Designing a minibinder against a gluconate 2-dehydrogenase subunit 3 family protein

The target is a gluconate 2-dehydrogenase subunit 3 family protein from Alphaproteobacteria.

Target sequence: MSKPATAKLSADDRAIFGAIADFLVPKTAKMPAATEVGVAAGGIDDVLKFRPDLIEDFHRGLEKAKGLTGAKAAELLFETDKDAFGAVSLAASGAYYMSPKVRQIIGYPGQESLTYDNHETPDYLTNGMLERVARRGPTYKPTPR

Starting binder sequence: SEEEEEEEEELFKFIEGLVEFVLKELKDKGISDLKVIKEFLKRLEEFIKLPPEEAFQAAMKFVNDYLA

A model of the two together, with the target as the first chain:
Amino acid sequence: MSKPATAKLSADDRAIFGAIADFLVPKTAKMPAATEVGVAAGGIDDVLKFRPDLIEDFHRGLEKAKGLTGAKAAELLFETDKDAFGAVSLAASGAYYMSPKVRQIIGYPGQESLTYDNHETPDYLTNGMLERVARRGPTYKPTPR
Amino acid sequence: SEEEEEEEEELFKFIEGLVEFVLKELKDKGISDLKVIKEFLKRLEEFIKLPPEEAFQAAMKFVNDYLA
């Protein structure tokens, strides 16, 4: 069905996503790899709850990734399905940086400590950033361009 | 827990804005280099600690510096 797939991910789905996420956000001297902070274990579930509109593209990406290494899957999606790549890469990075462990490591100050006007919605929504993207897009509802 | 979930959702929307902005800019500029995406995702640790306006300015600079 082209309707949103369920948010429930099989163990195989999670392994596929984790491999892609670890390729996109690998371990460094300072930072853990994506799967080390639960991106595929629970973080992805939070992402899909927040943004169920990602589920269709995300699930399609994992289907195309089946049987591939994380690197080859990321390359395939980036070259052949930008929408799926966008959903998967956003899910990986979002789950990663939302992780309490990652936030602690980087010293994330929290939303209230960031400087912006309290009379406005966040600047990235109201300064025309999304409108500029939508103005150049072919549709009234953004798809990953 | 409920307050934390709201804070996480707000952080996710911030991350989404940055990621979608950069992916859109790279696509518009004809960039087909996955290494640029990986570098951007690494730089997110720096960007998300900035106030939103500065974060988007830094993301735009990242794209422009790559093209220069």

All structures and binding outcomes here are computed predictions, and none has been measured.

What happens when the starting binder takes E16I in its first helix and L34K in its second? Predicted affinity falls sharply, and both mutations are dropped. Binder Glu16 forms a salt bridge with target Arg51, which isoleucine cannot do, although it still touches target Leu90. Binder Leu34 nestles among the target's Phe23, Ala74, Glu75, Phe78 and Phe85, whereas lysine reaches only Glu75 and Phe78. The binder also shifts on the target. Breaking a charge pair and putting a charge into a largely oily patch could each be costly, and this step cannot separate them.

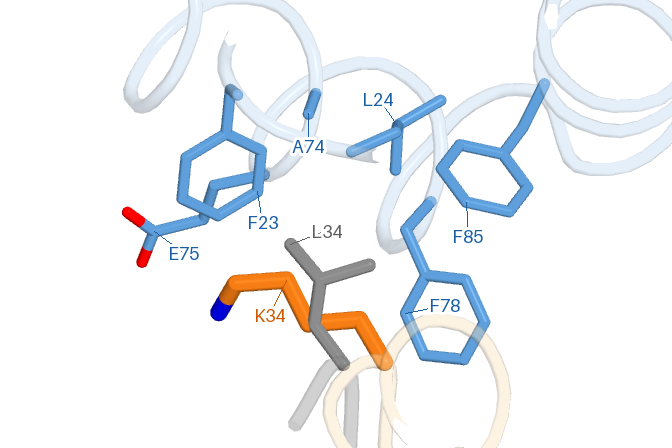
L34K is shown with the old side chain in gray, the new one in orange, and target residues, including Phe23, Phe78 and Phe85, in blue. Dashes in these pictures mark polar contacts in a single prediction; the text goes by what most predictions agree on, which may be fewer bonds.

How does the starting design respond to E4S and K38I? Its predicted affinity is about the same, so neither is kept. Position 4, in the first helix, has no lasting contact with the target in either form. In the second helix, binder Lys38 lies against target Phe23 and Leu24 and donates a hydrogen bond to the Phe23 backbone. Isoleucine preserves the packing without that bond, which suggests that the bond is dispensable here.

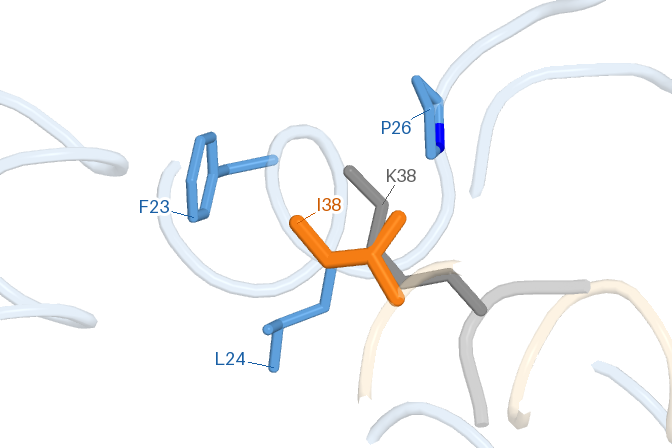
K38I is shown beside target Phe23, Leu24 and Pro26.

What does V19Q, a polar replacement in the first helix, do? It is predicted to boost binding, and this becomes the best design so far. Valine rests against target Leu90, while glutamine instead forms hydrogen bonds with target Ser89 and Ser93. With only one mutation, the credit is clear. The likely reason is that a longer side chain ending in an amide can reach and satisfy hydroxyl groups to which valine offers nothing.

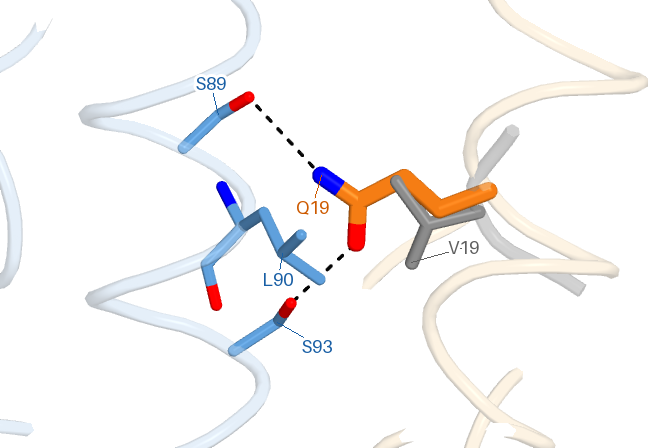
V19Q appears with target Ser89, Leu90 and Ser93.

With Gln19 in place, what comes of K38L and E45Y in the second helix? The pair underperforms in silico and is discarded. Leucine gives up the hydrogen bond to the backbone of target Phe23. Tyrosine keeps contact with target Tyr97 and Ile106 but loses the salt bridge that binder Glu45 now makes with target Lys30. The binder moves, and its second helix loses further contacts, including that of Ile48 with target Tyr108. The bulky ring may unsettle the helix, or several small losses may add up, but neither mutation can be blamed alone.

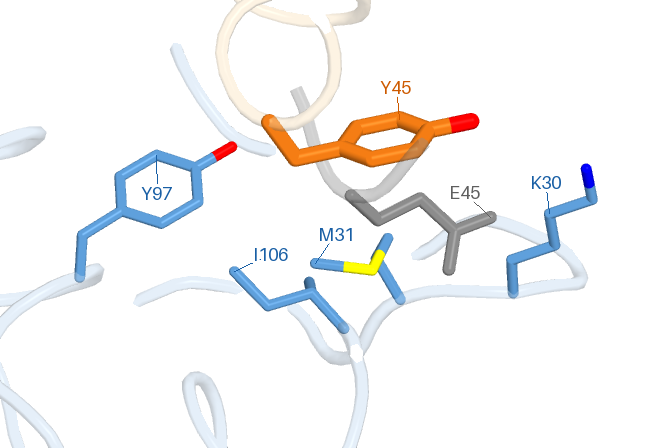
E45Y is drawn among target Lys30, Met31, Tyr97 and Ile106.

And if the first helix receives E2M and E8L? The result is expected to be a stronger binder, and both mutations join V19Q in the best design so far. Binder Glu8 touches target Met98 and pairs with the charge of target Arg103. Leucine surrenders the salt bridge but packs against both residues and target Phe50, so this spot seems to suit a hydrophobic side chain. Position 2 makes no stable contact before or after, which makes E8L the likelier cause, though it is not tested alone.

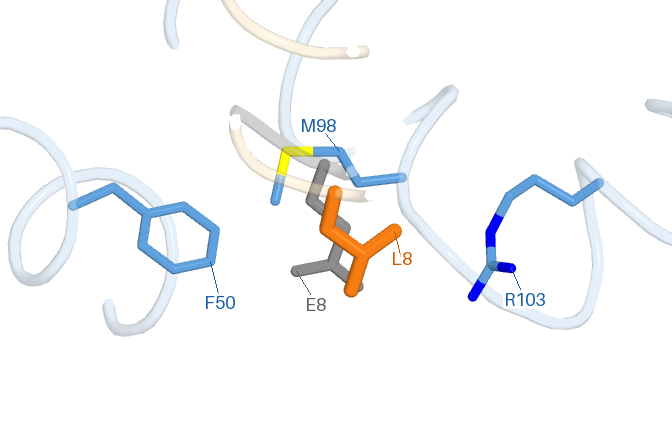
E8L is shown with target Phe50, Met98 and Arg103.

What follows from shortening two side chains in the second helix with I37V and I48V? Predicted affinity holds roughly steady, and the isoleucines stay. Binder Val37 still meets target Phe78 and Phe85. Binder Val48 retains target Tyr97 but no longer reaches Ile106 or Tyr108. Smaller hydrophobic residues apparently preserve enough of the packing.

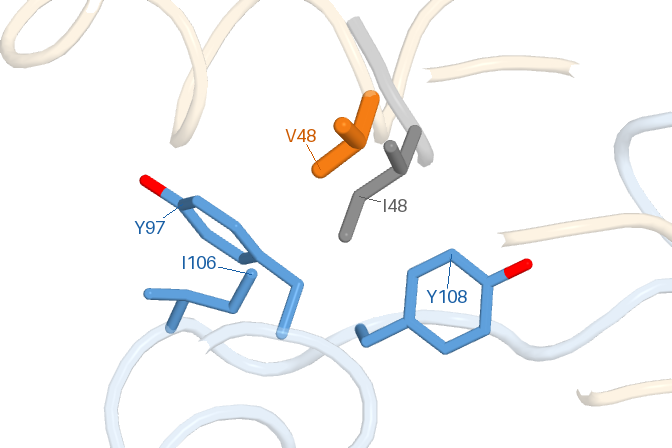
I48V is seen next to target Tyr97, Ile106 and Tyr108.

Suppose position 37 grows instead, with I37Y accompanied by E10Q? The design performs about equally in silico and is not adopted. Tyrosine stays against target Phe85 and exchanges contact with Phe78 for a hydrogen bond to Ser89. Meanwhile binder Gln19 loses its bond to target Ser93 and finds the backbone of Gly86, and binder position 10 lets go of target Gln111. These gains and losses may simply cancel.

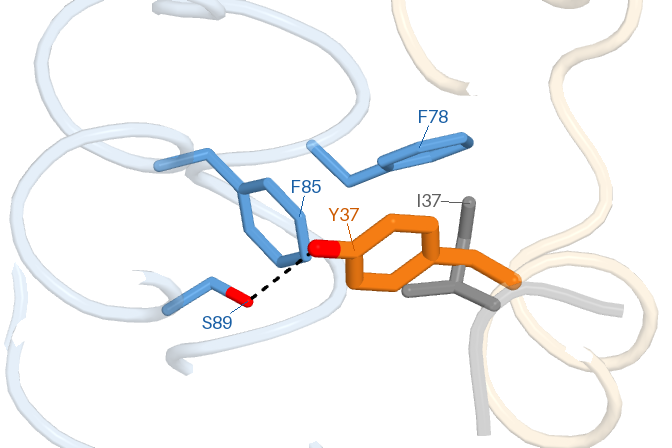
I37Y is pictured with target Phe78, Phe85 and Ser89.

What is the effect of E45A by itself? The design is level by the score, so Glu45 remains. Alanine cannot form the salt bridge to target Lys30, yet it still contacts target Tyr97 and Ile106, and its backbone hydrogen bonds to Tyr97. The salt bridge therefore seems to add little, and its loss alone is unlikely to explain the earlier setback with K38L and E45Y.

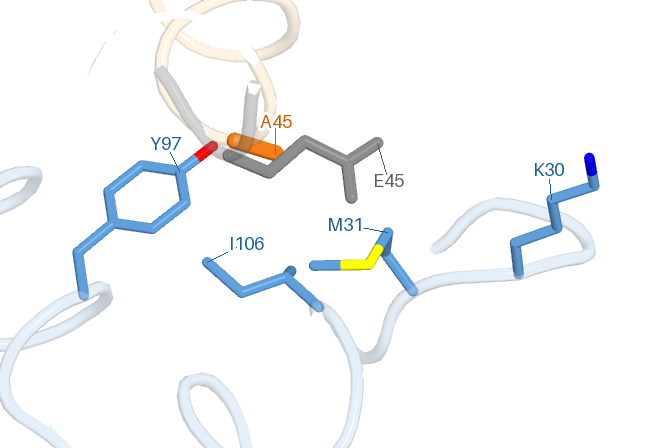
E45A is shown among target Lys30, Met31, Tyr97 and Ile106.

How do L11I in the first helix and S32Y in the following loop fare? They leave predicted affinity essentially unchanged and are set aside. Isoleucine keeps leucine's contacts with target Met98 and Tyr108 and adds Arg103. Tyrosine settles against target Phe78, which serine only grazes. However, the binder repositions, its Leu8 losing target Arg103 and its Leu34 losing target Ala74, which may offset the new packing.

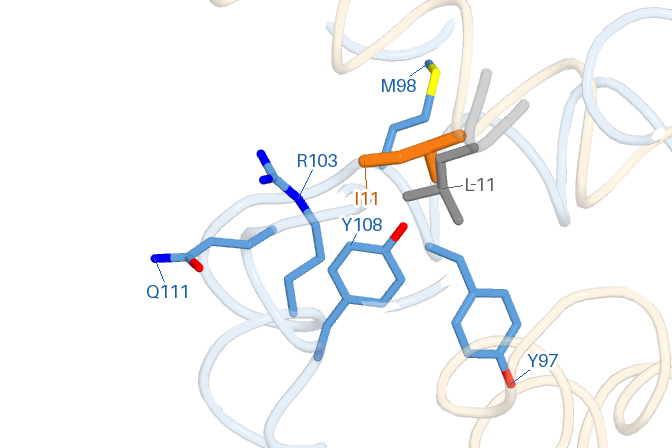
L11I appears near target residues including Met98, Arg103 and Tyr108.

Does L67Q, at the end of the third helix, change anything? The variant is expected to bind about as well as the best design so far, and it is not retained. Neither leucine nor glutamine engages the target consistently, so there is presumably little at the interface to gain or lose.

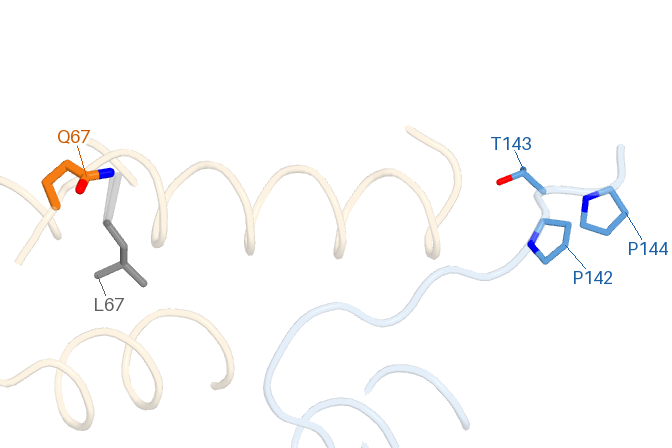
L67Q is drawn with target Pro142, Thr143 and Pro144.

What about F14V and E16D, both in the first helix? The design is comparable by the score, and neither mutation goes forward. Binder Phe14 only brushes target Gln111 and Leu114, and valine has no regular partner there. Aspartate, although shorter than glutamate, maintains both the salt bridge with target Arg51 and the contact with target Leu90. This suggests that charge matters more than exact length at position 16.

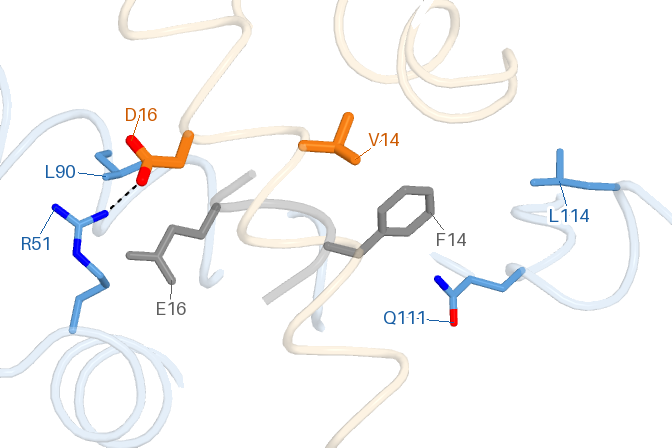
E16D and F14V are shown with target Arg51, Leu90, Gln111 and Leu114.

What happens when D33N and D65L remove two negative charges? Predicted affinity stays about where it is, and both aspartates remain. Binder position 33, in a loop, skims target Phe78 as either residue, while position 65, in the third helix, forms no persistent contact. Neither aspartate has a salt bridge to the target, which probably explains the indifference.

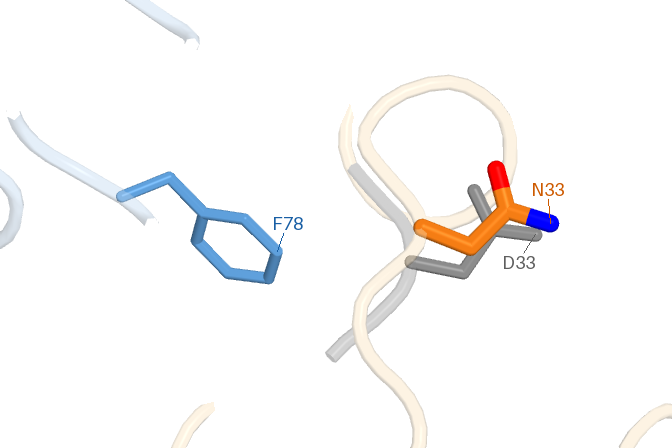
D33N is seen beside target Phe78.

Where do E7D and K38Q lead? They roughly match the best design so far in silico and are left behind. Binder position 7 merely trades a glancing contact with target Glu112 for one with Gln111. Although the binder shifts, its Gln38 keeps the hydrogen bond to the target's Phe23 backbone and still lies against Phe23 and Leu24. A neutral amide can apparently stand in for lysine here.

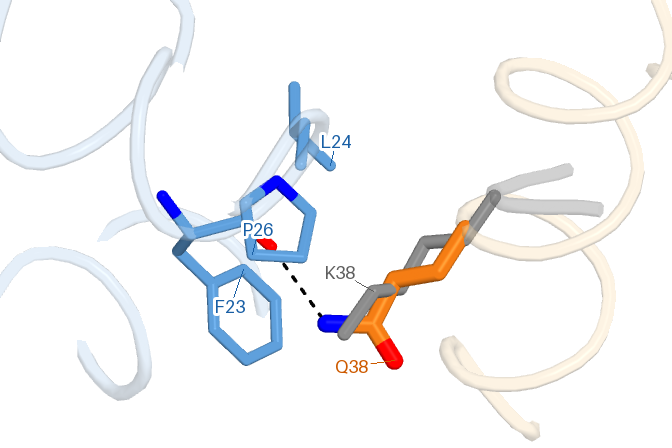
K38Q is pictured alongside target Phe23, Leu24 and Pro26.

How does the binder take E16W together with P51M, in the loop after its second helix? It is expected to be a much weaker binder, and the pair is rejected. Tryptophan lies against target Arg51 and Leu90 but cannot form the salt bridge. The binder changes position, separating its Leu8 from target Arg103 and its Glu45 from target Lys30. Binder Pro51 has only a faint contact with target Leu114 to lose, so suspicion falls mainly on position 16, through lost charge, added bulk or both.

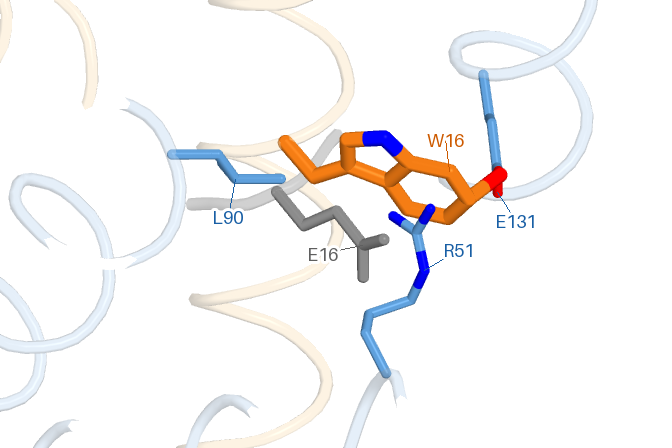
E16W is shown with target Arg51, Leu90 and Glu131.

What does M60S do in the third helix? It has no appreciable effect on predicted affinity, and methionine stays. Binder Met60 leans on target Ala134, and the small, polar serine loses that contact. This bit of packing appears to contribute little.

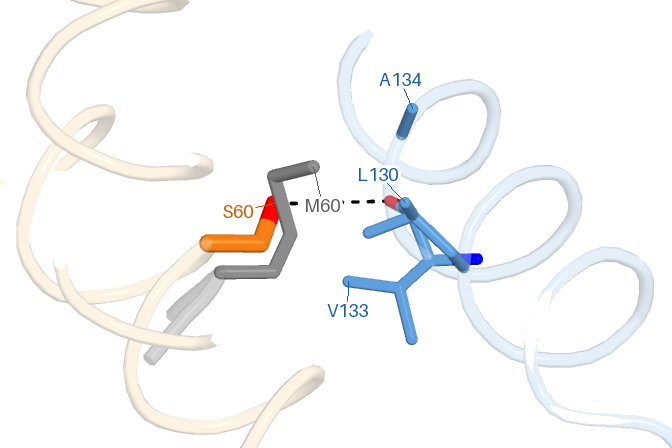
M60S appears with target Leu130, Val133 and Ala134.

What if I31E and L44E turn two hydrophobic residues into acids? The design is inferior by the score, so neither is kept. In the loop, binder position 31 loses its light touch on target Phe78. In the second helix, binder Glu44 still contacts target Tyr97, as leucine does, and even adds a hydrogen bond to Ser93. But the binder moves, its Leu8 leaving target Phe50 and its Leu11 leaving target Met98. Partly burying a charge beside an aromatic ring may cost more than the new bond repays, though I31E could share the blame.

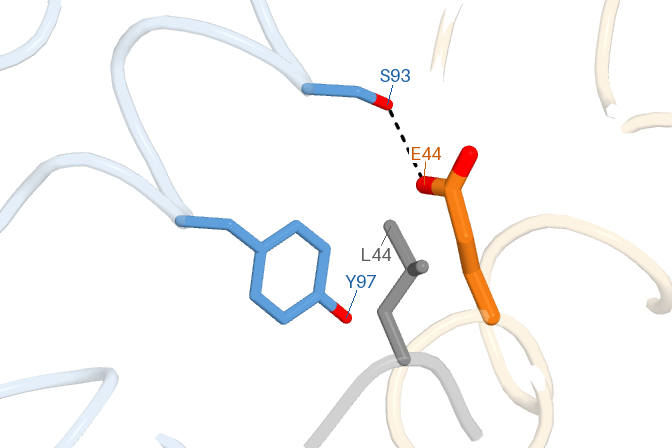
L44E is drawn beside target Ser93 and Tyr97.

How does P51S fare on its own? It is about even in silico, and the proline is retained. Serine loses the marginal contact with target Leu114, and the binder shifts without evident penalty. The loop evidently does not require proline, which strengthens the case against E16W in the step that paired it with P51M.

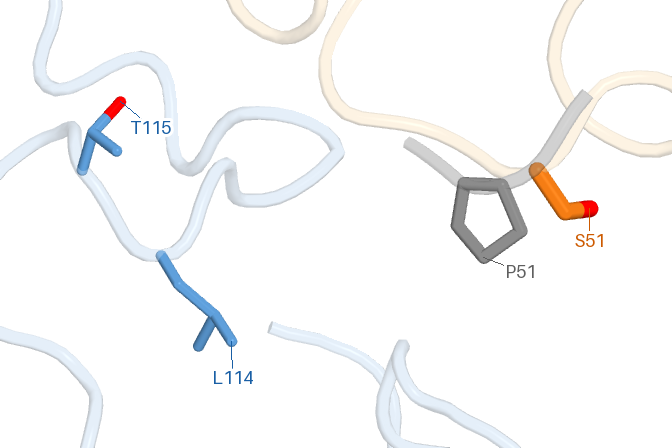
P51S is shown near target Leu114 and Thr115.

What results from combining E16I with K38L? The pair is predicted to diminish binding greatly and is discarded. Isoleucine keeps contact with target Leu90 but forfeits the salt bridge to Arg51. Leucine stays against target Phe23 and Leu24 but loses the backbone hydrogen bond and the contact with Pro26, and the binder is displaced. K38L may contribute, since it appears in another losing pair. Still, every step that removes the acid at position 16 does far worse, while the one with aspartate holds level, pointing to that salt bridge as the main factor.

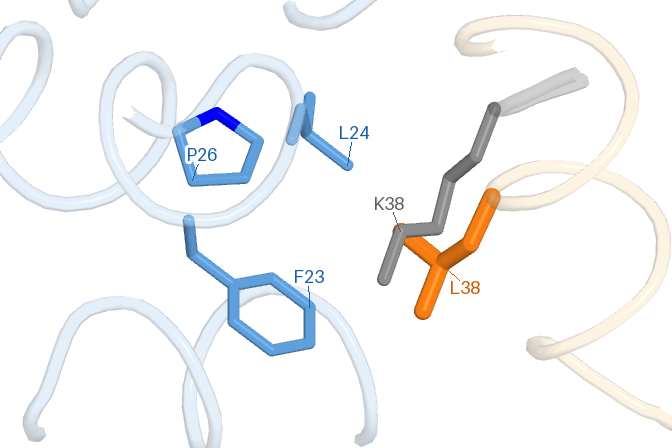
K38L is seen with target Phe23, Leu24 and Pro26.

The best design overall thus carries E2M, E8L and V19Q, and it is expected to be a much stronger binder than the starting design, with a confidently predicted interface.

Final binder sequence: SMEEEEELEELFKFIEGLQEFVLKELKDKGISDLKVIKEFLKRLEEFIKLPPEEAFQAAMKFVNDYLA

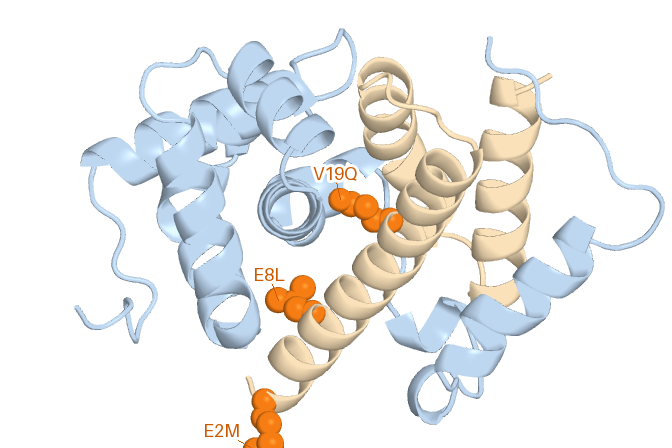
The whole final complex is shown with the target in pale blue, the binder in pale orange, and the side chains that differ from the start as orange spheres.

So what does this target want from a binder? The predictions favor an interface carried by the first two helices. On the first, they favor an acid at position 16, either glutamate or aspartate, facing target Arg51, and glutamine at 19 to hydrogen bond with target Ser89 and Ser93. Leucine at 8 is probably preferred against target Phe50, Met98 and Arg103, next to the packing supplied by binder Leu11 and the untested Phe12. On the second helix, the favored design places Leu34 in the patch around target Phe23, Phe78 and Phe85, and hydrophobic residues at 44 and 48 against target Tyr97.

The predictions leave room for different sizes at binder positions 37 and 48, for isoleucine or glutamine at 38 and for alanine at 45, and they respond little to the mutations tried in the third helix. Above all, they argue against replacing the acid at 16 with a hydrophobic residue. Less certainly, since each comes from a single paired step, they discourage lysine at 34, acids at 31 and 44 together, and tyrosine at 45 combined with leucine at 38.